The target is a DUF309 domain-containing protein from Alphaproteobacteria.

Target sequence: MRVPLPPYAYVPGRTPRHDEGRWDEVRATVKLGMDADELAASPAFTAGMAFFENGYFWEAHEVWEAVWMACPPNSAEHRFVQALIQLANAELKLAMEKPRAALRLCAIAAAHLDEAASGGAANLCGVRVAWVGDRLGACRCRITKLRENAL

Starting binder sequence: SAELRRRELRFRAYLLAKRLIEREIRRTGATDAAAIQKIIDRVLAEIDAEHPGIGEDLRRSFEDLDFFNVD

All structures and binding effects described here come from computation, and none has been measured in a laboratory.

## E22W/L65F

In the starting binder, our first parent sequence, E22 forms a salt bridge with target R17 and rests on W58. Binder L65, in the third helix, packs against target W68 and I85. The variant is predicted to bind worse and is dropped. Both aromatic replacements still pack, but the salt bridge is gone and the first helix loses contacts with target L32 and M69. Either the lost charge or the added bulk could be responsible.

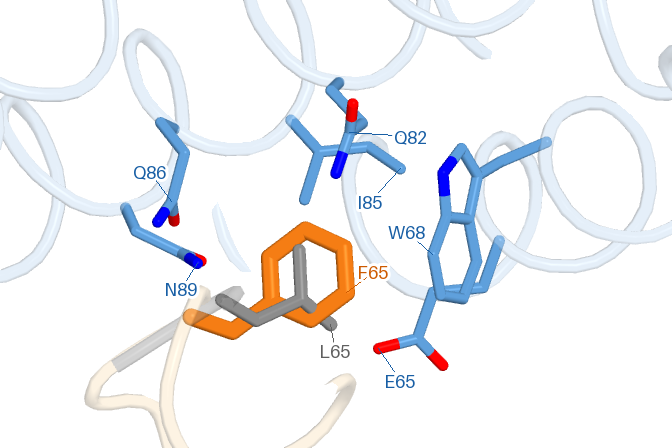
L65F among target W68, I85 and Q86, with the old side chain gray, the new one orange and target residues blue. These views use one predicted model apiece and draw its polar contacts as dashes; some don't hold up in repeat predictions, and the text doesn't count them.

## R23K/F67Y

Binder R23 pairs with target E20, while F67, in the tail after the third helix, lies against target W58, H61 and N89. By the model, this variant is less likely to bind, so the parent sequence stays. Y67 keeps the same neighbors, but K23 finds no lasting partner. Lysine may hold the glutamate less well than arginine does, though the tyrosine's hydroxyl could also be costly.

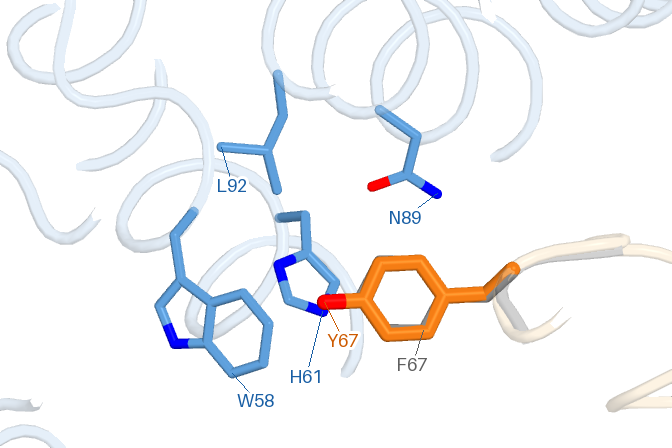
F67Y beside target W58, H61 and N89.

## E22M/F67D

These mutations replace binder E22, which touches target R17 and W58, and F67, which touches target W58, H61 and N89. The pair is predicted to bind better and becomes the parent sequence. M22 stays on target W58, and D67 hydrogen-bonds to target H61 despite the nearby negative charge of E65. Binder D64 and L65 gain backbone hydrogen bonds to target Q82 and N89, suggesting that this segment settles more closely without the ring.

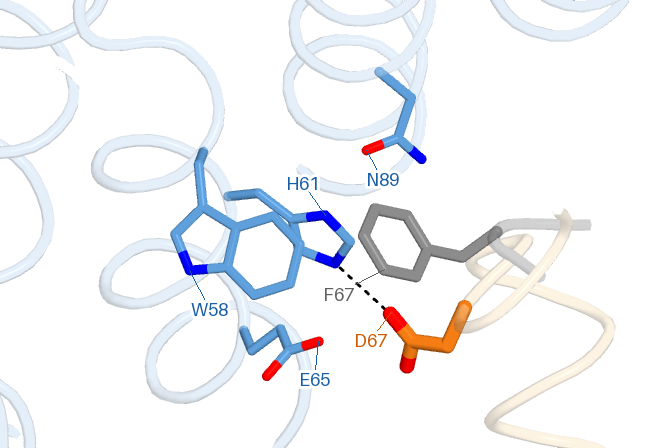
F67D with target W58, H61, E65 and N89.

## F11H/D66E

Binder F11, in the first helix, covers target L32, A66 and M69, and binder D66 forms a salt bridge with target R104. Predicted binding is far worse, and the variant is discarded. E66 preserves the bridge, whereas H11 reaches only target M69 and binder L4 and R7 leave target L32. The likelier culprit is the polar histidine on a hydrophobic patch.

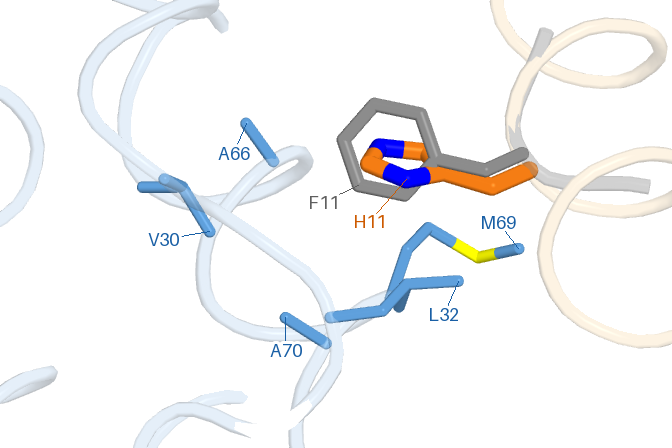
F11H near target L32, A66 and M69.

## N69S

The tail residue N69 makes a backbone hydrogen bond with target K93. With serine here, the binder is far less likely to bind, by the model, and the parent sequence is kept. S69 only grazes target K93, and binder D64 loses its packing on target W68. Serine has the same backbone atoms, so the asparagine side chain may help position the tail.

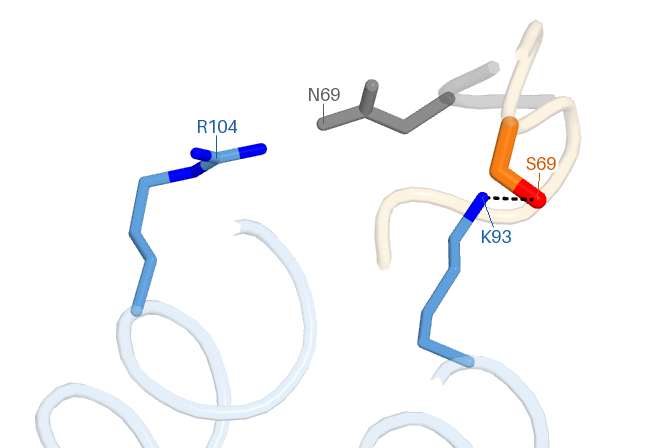
N69S with target K93 and R104.

## R23Y/I54L

Binder R23 makes a salt bridge with target E20, while I54, in the third helix, has no regular target contact. This variant is predicted to bind far worse and is set aside. Y23 hardly reaches target E20, and binder R19 loses its bridge to it too. L54 remains off the interface but could alter how the binder's helices pack, so the cause is unresolved.

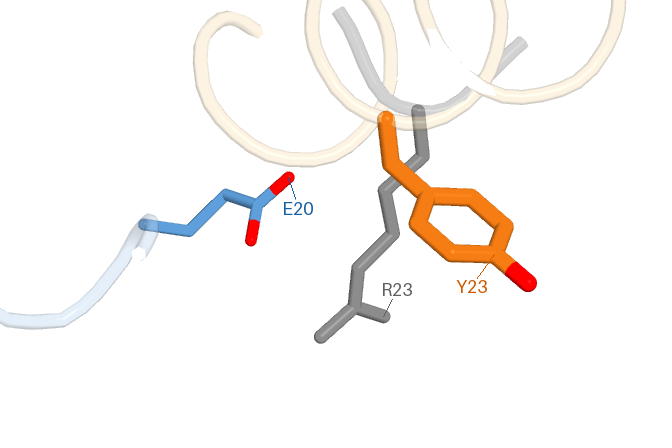
R23Y beside target E20.

## L4F/D64S

Binder L4 touches target L32. Binder D64 lies against target W68 and makes backbone hydrogen bonds with Q82 and Q86. The model finds the variant far less likely to bind, and neither mutation is kept. F4 still meets target L32 and S64 still bonds to both glutamines, but the packing on W68 disappears. Serine may be too short to reach the ring, although a cost from L4F cannot be excluded.

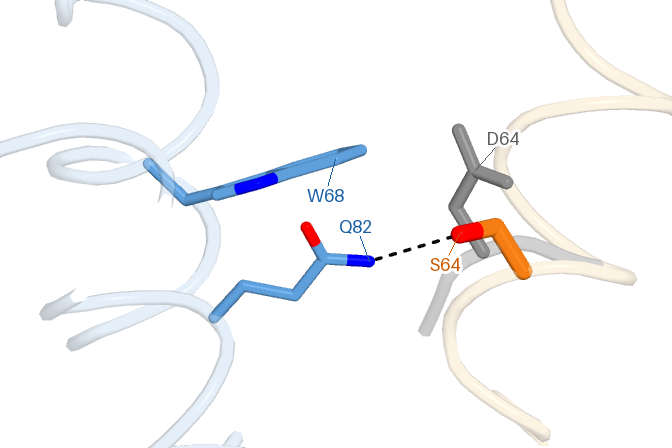
D64S with target W68 and Q82.

## L15Q/L65W

Binder L15 just brushes target R27, whereas L65 nestles among target E65, W68 and I85. The variant is predicted to bind far worse, leaving the parent sequence in place. The binder shifts on the target, with W65 scarcely touching E65 and Q15 remaining marginal. Tryptophan probably cannot fit the space that leucine fills.

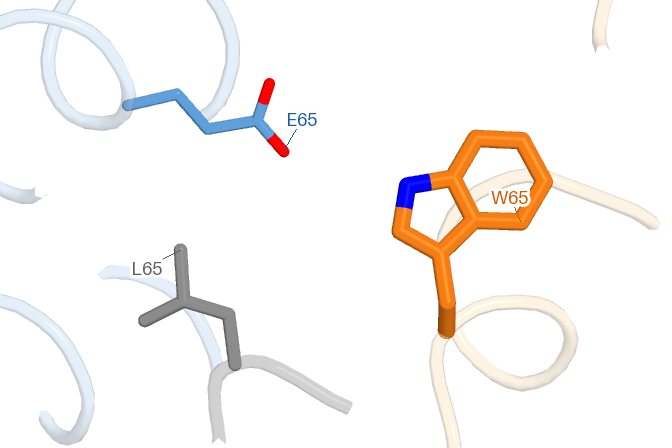
L65W near target E65, with the old binder laid onto the new pose.

## R23Y/D64Q

Tyrosine again replaces binder R23, the partner of target E20, this time with a mutation at D64, which contacts target W68, Q82 and Q86. The combination is predicted to bind better and is carried forward. Y23 packs on target E20, Q64 keeps the aspartate's contacts, and binder Y14 and L15 gain contacts with target A66 and R27. Neutral glutamine may suit the tryptophan surface better than aspartate. R23Y has now appeared in opposite outcomes, so its companion mutation evidently matters.

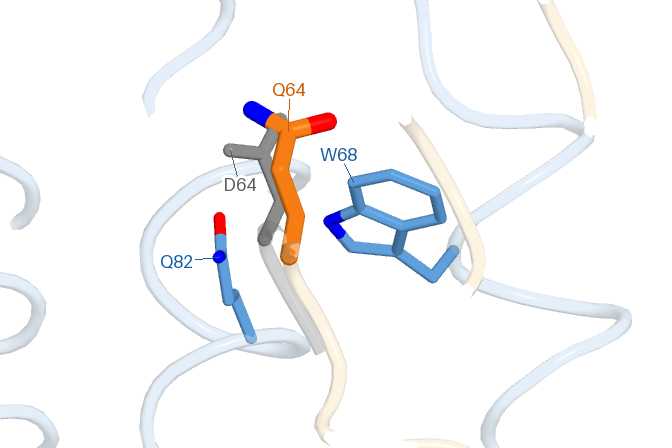
D64Q with target W68 and Q82.

## F11D

In the current parent sequence, F11 packs on target V30 and M69. Aspartate is predicted to bind far worse and is not retained. The model cannot place this binder with confidence. The likely reason is that a small, charged side chain leaves the hydrophobic patch uncovered and is costly to remove from water.

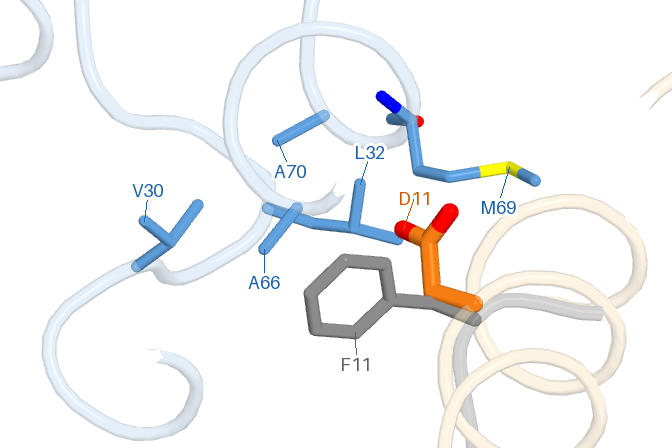
F11D near target V30 and M69, with the variant laid onto the earlier design's pose.

## E8K/M22I

Binder E8 touches target L32, and M22 now rests on target E20. By the model, the variant is far less likely to bind, so it is dropped. Both new residues keep those partners, but binder K18, Y23 and I25 lose their packing on target E65, E20 and R17, respectively. Branched isoleucine may disturb this stretch of helix, though the charge reversal at position 8 could matter as much.

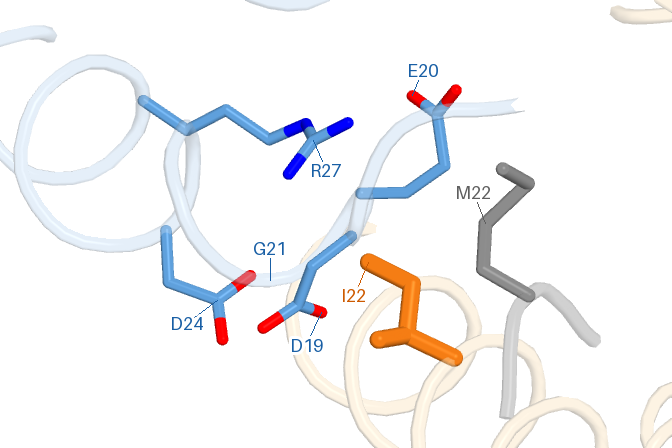
M22I with target E20, D24 and R27.

## D67Y

Binder D67 sits close to the like charges of target E62 and E65. Tyrosine here is predicted to bind far worse, and the aspartate stays. Y67 packs on target W58 and H61 and hydrogen-bonds to E62, but at the other end of the interface binder R7 and F11 lose contacts with target L32, C71 and V30. A ring here may pull the binder out of its seat, outweighing the local gains.

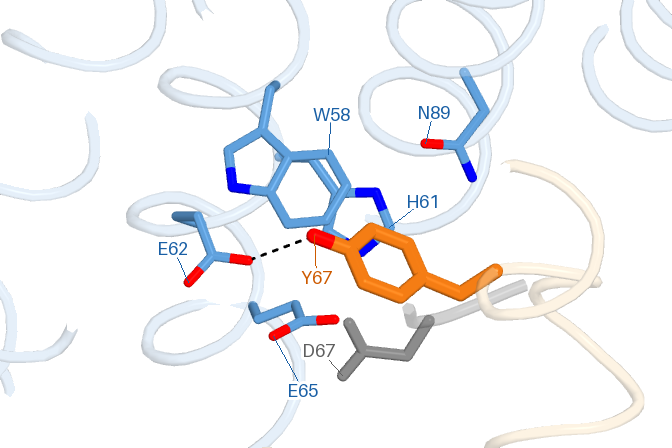
D67Y among target W58, H61, E62 and E65.

## Y14K/S61Q

Binder Y14 packs on target E65, A66 and M69, hydrogen-bonding to E65 and the backbone of A66. Binder S61 lies against target W68 and M69. This pair is far less likely to bind, by the model, and is discarded. No reliable pose emerges. Lysine probably cannot replace tyrosine's broad ring, and glutamine may crowd the space that serine occupies, but the effects cannot be separated.

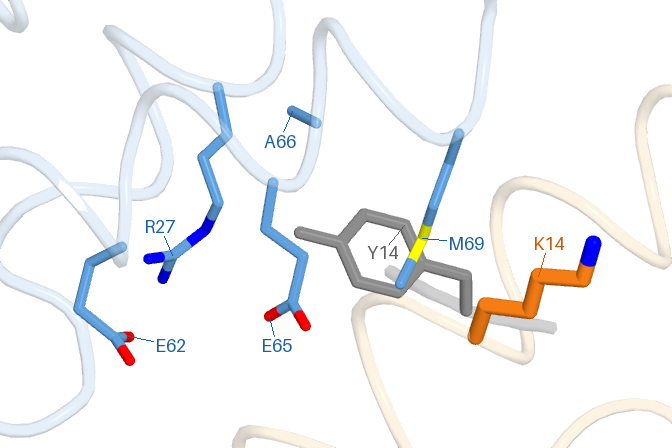
Y14K with target E65, A66 and M69.

## R7Y/D67Q

Binder R7 packs on target L32 and hydrogen-bonds to the backbone of A70 and C71, while binder D67 lies near target E62 and E65. The variant is predicted to bind worse, so the parent sequence stands. The pose moves, and Q67 bonds to target H61 and E65, while Y7 packs on L32 and A70 without the backbone bonds. Losing arginine's hydrogen-bond donors plausibly costs more than any relief from charge repulsion.

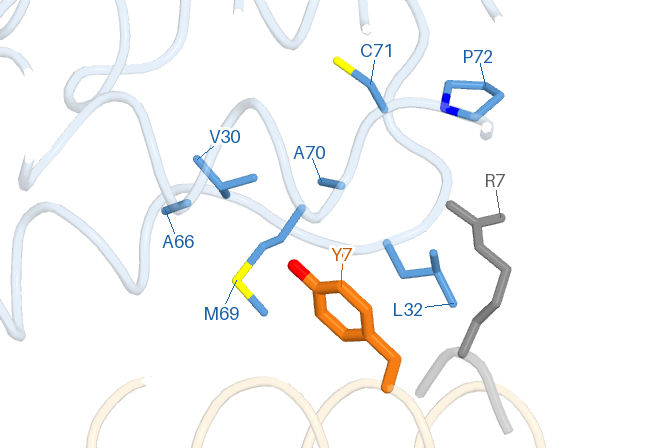
R7Y near target L32, A70 and C71.

## L65D/D66Q

Binder L65 is surrounded by target E65, W68, Q82 and I85, and binder D66 bonds to target Q86 and R104. Predicted binding is far worse, and the mutations go no further. The model gives no dependable complex. Putting a negative charge into a partly hydrophobic pocket beside a glutamate is probably damaging, and glutamine at position 66 cannot form a salt bridge.

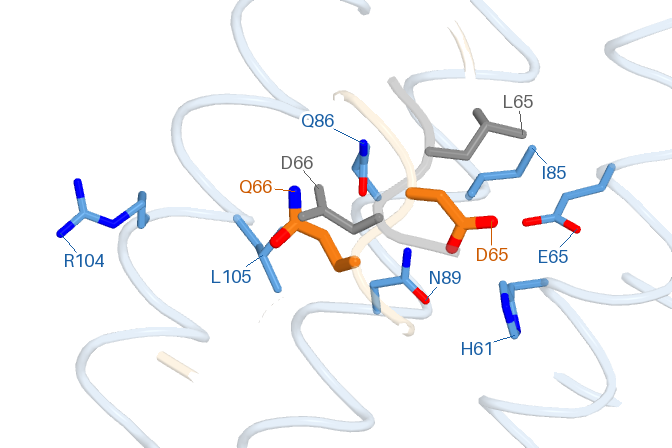
L65D/D66Q with target E65, I85, Q86 and R104.

## F11L/L58F

Binder F11 lies on target V30 and M69, while L58, in the third helix, only skims M69. The model rates this variant far less likely to bind, and the parent sequence is unchanged. Again the binder's position is uncertain. Position 11 may need the size of a phenyl ring as well as hydrophobicity, although F58 could also disrupt the packing.

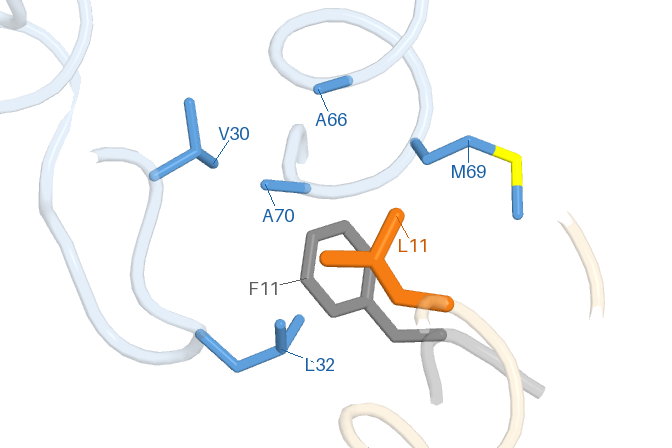
F11L near target V30, A66 and M69.

## L65F

Phenylalanine alone now replaces binder L65, which packs on target E65, W68, Q82 and I85. It is predicted to bind far worse, so leucine stays. F65 keeps all those contacts and adds target Q86, but binder F11 leaves target V30 and Y14 leaves target A66. The larger side chain appears to fit only by displacing the first helix.

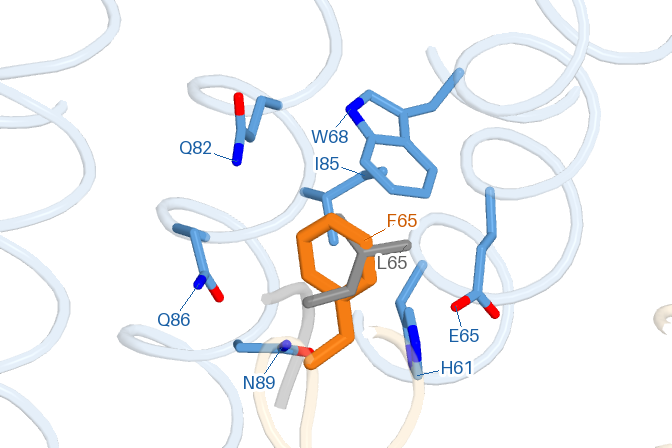
L65F among target E65, W68, Q82, I85 and Q86.

## M22E

Binder M22 packs on target E20, and this mutation restores the starting glutamate. The variant is predicted to bind better and becomes the parent sequence. E22 keeps that packing and adds a salt bridge to target R27 and a hydrogen bond to the backbone of G21. These seem to outweigh the nearby negative charges of target D24 and E62. The result also suggests that the earlier gain from E22M/F67D came from F67D, though the surrounding sequence has since changed.

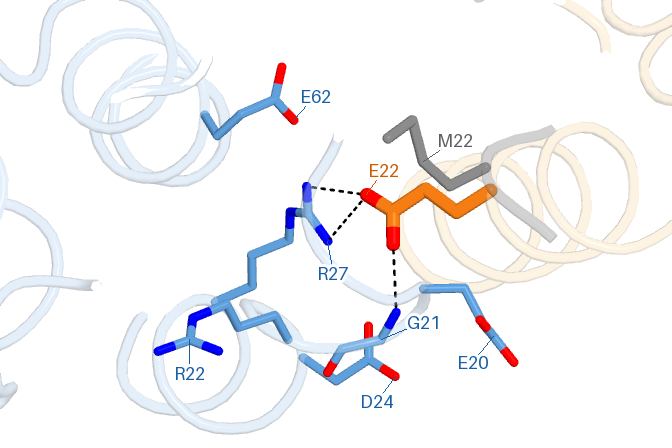
M22E with target E20, G21, D24 and R27.

## The resulting design

The best design carries R23Y/D64Q/F67D. It is predicted to bind far better than the starting binder, and its interface is modelled with confidence.

Final binder sequence: SAELRRRELRFRAYLLAKRLIEYEIRRTGATDAAAIQKIIDRVLAEIDAEHPGIGEDLRRSFEQLDDFNVD

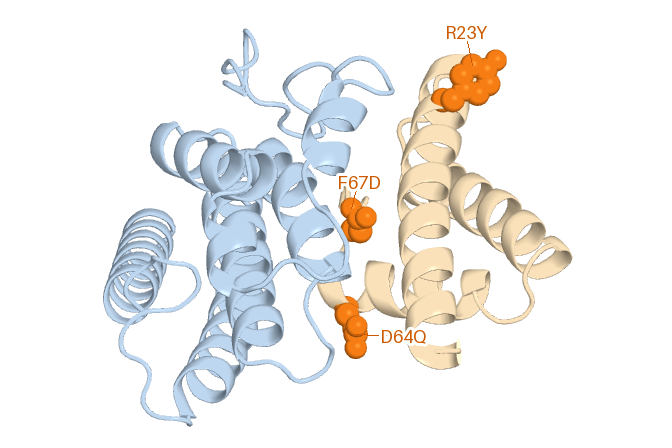
The final complex, with the target pale blue, the binder pale orange and the side chains that differ from the start as orange spheres.

## What this target wants

The predictions favor a first helix with phenylalanine at position 11, covering target V30, M69 and A70, and tyrosine at 14, packing on and bonding to target E65 and A66. Beside them, arginine at 7 suits the target backbone at A70 and C71. Further along, the interface turns polar: binder K18 pairs with target E62 and E65, R19 with target D24, and R26 with target D19 and E20. At position 22, glutamate facing target R27 is preferred to methionine.

On the third helix, the model favors leucine at 65 against target W68 and I85, with glutamine at 64 also reaching W68. In the tail, it prefers aspartate to tyrosine at 67, and asparagine to serine at 69 near target K93. Support for Q64, Y23, Y14 and R7 is less direct, since those positions changed only in pairs, and Y23 has no steady contact in the final complex.

The predictions argue against polar or smaller residues at 11, aromatic or acidic residues at 65, and a ring at 67. They also warn against judging a mutation by its own contacts, since a larger side chain can touch more of the target while the first helix loses contacts elsewhere.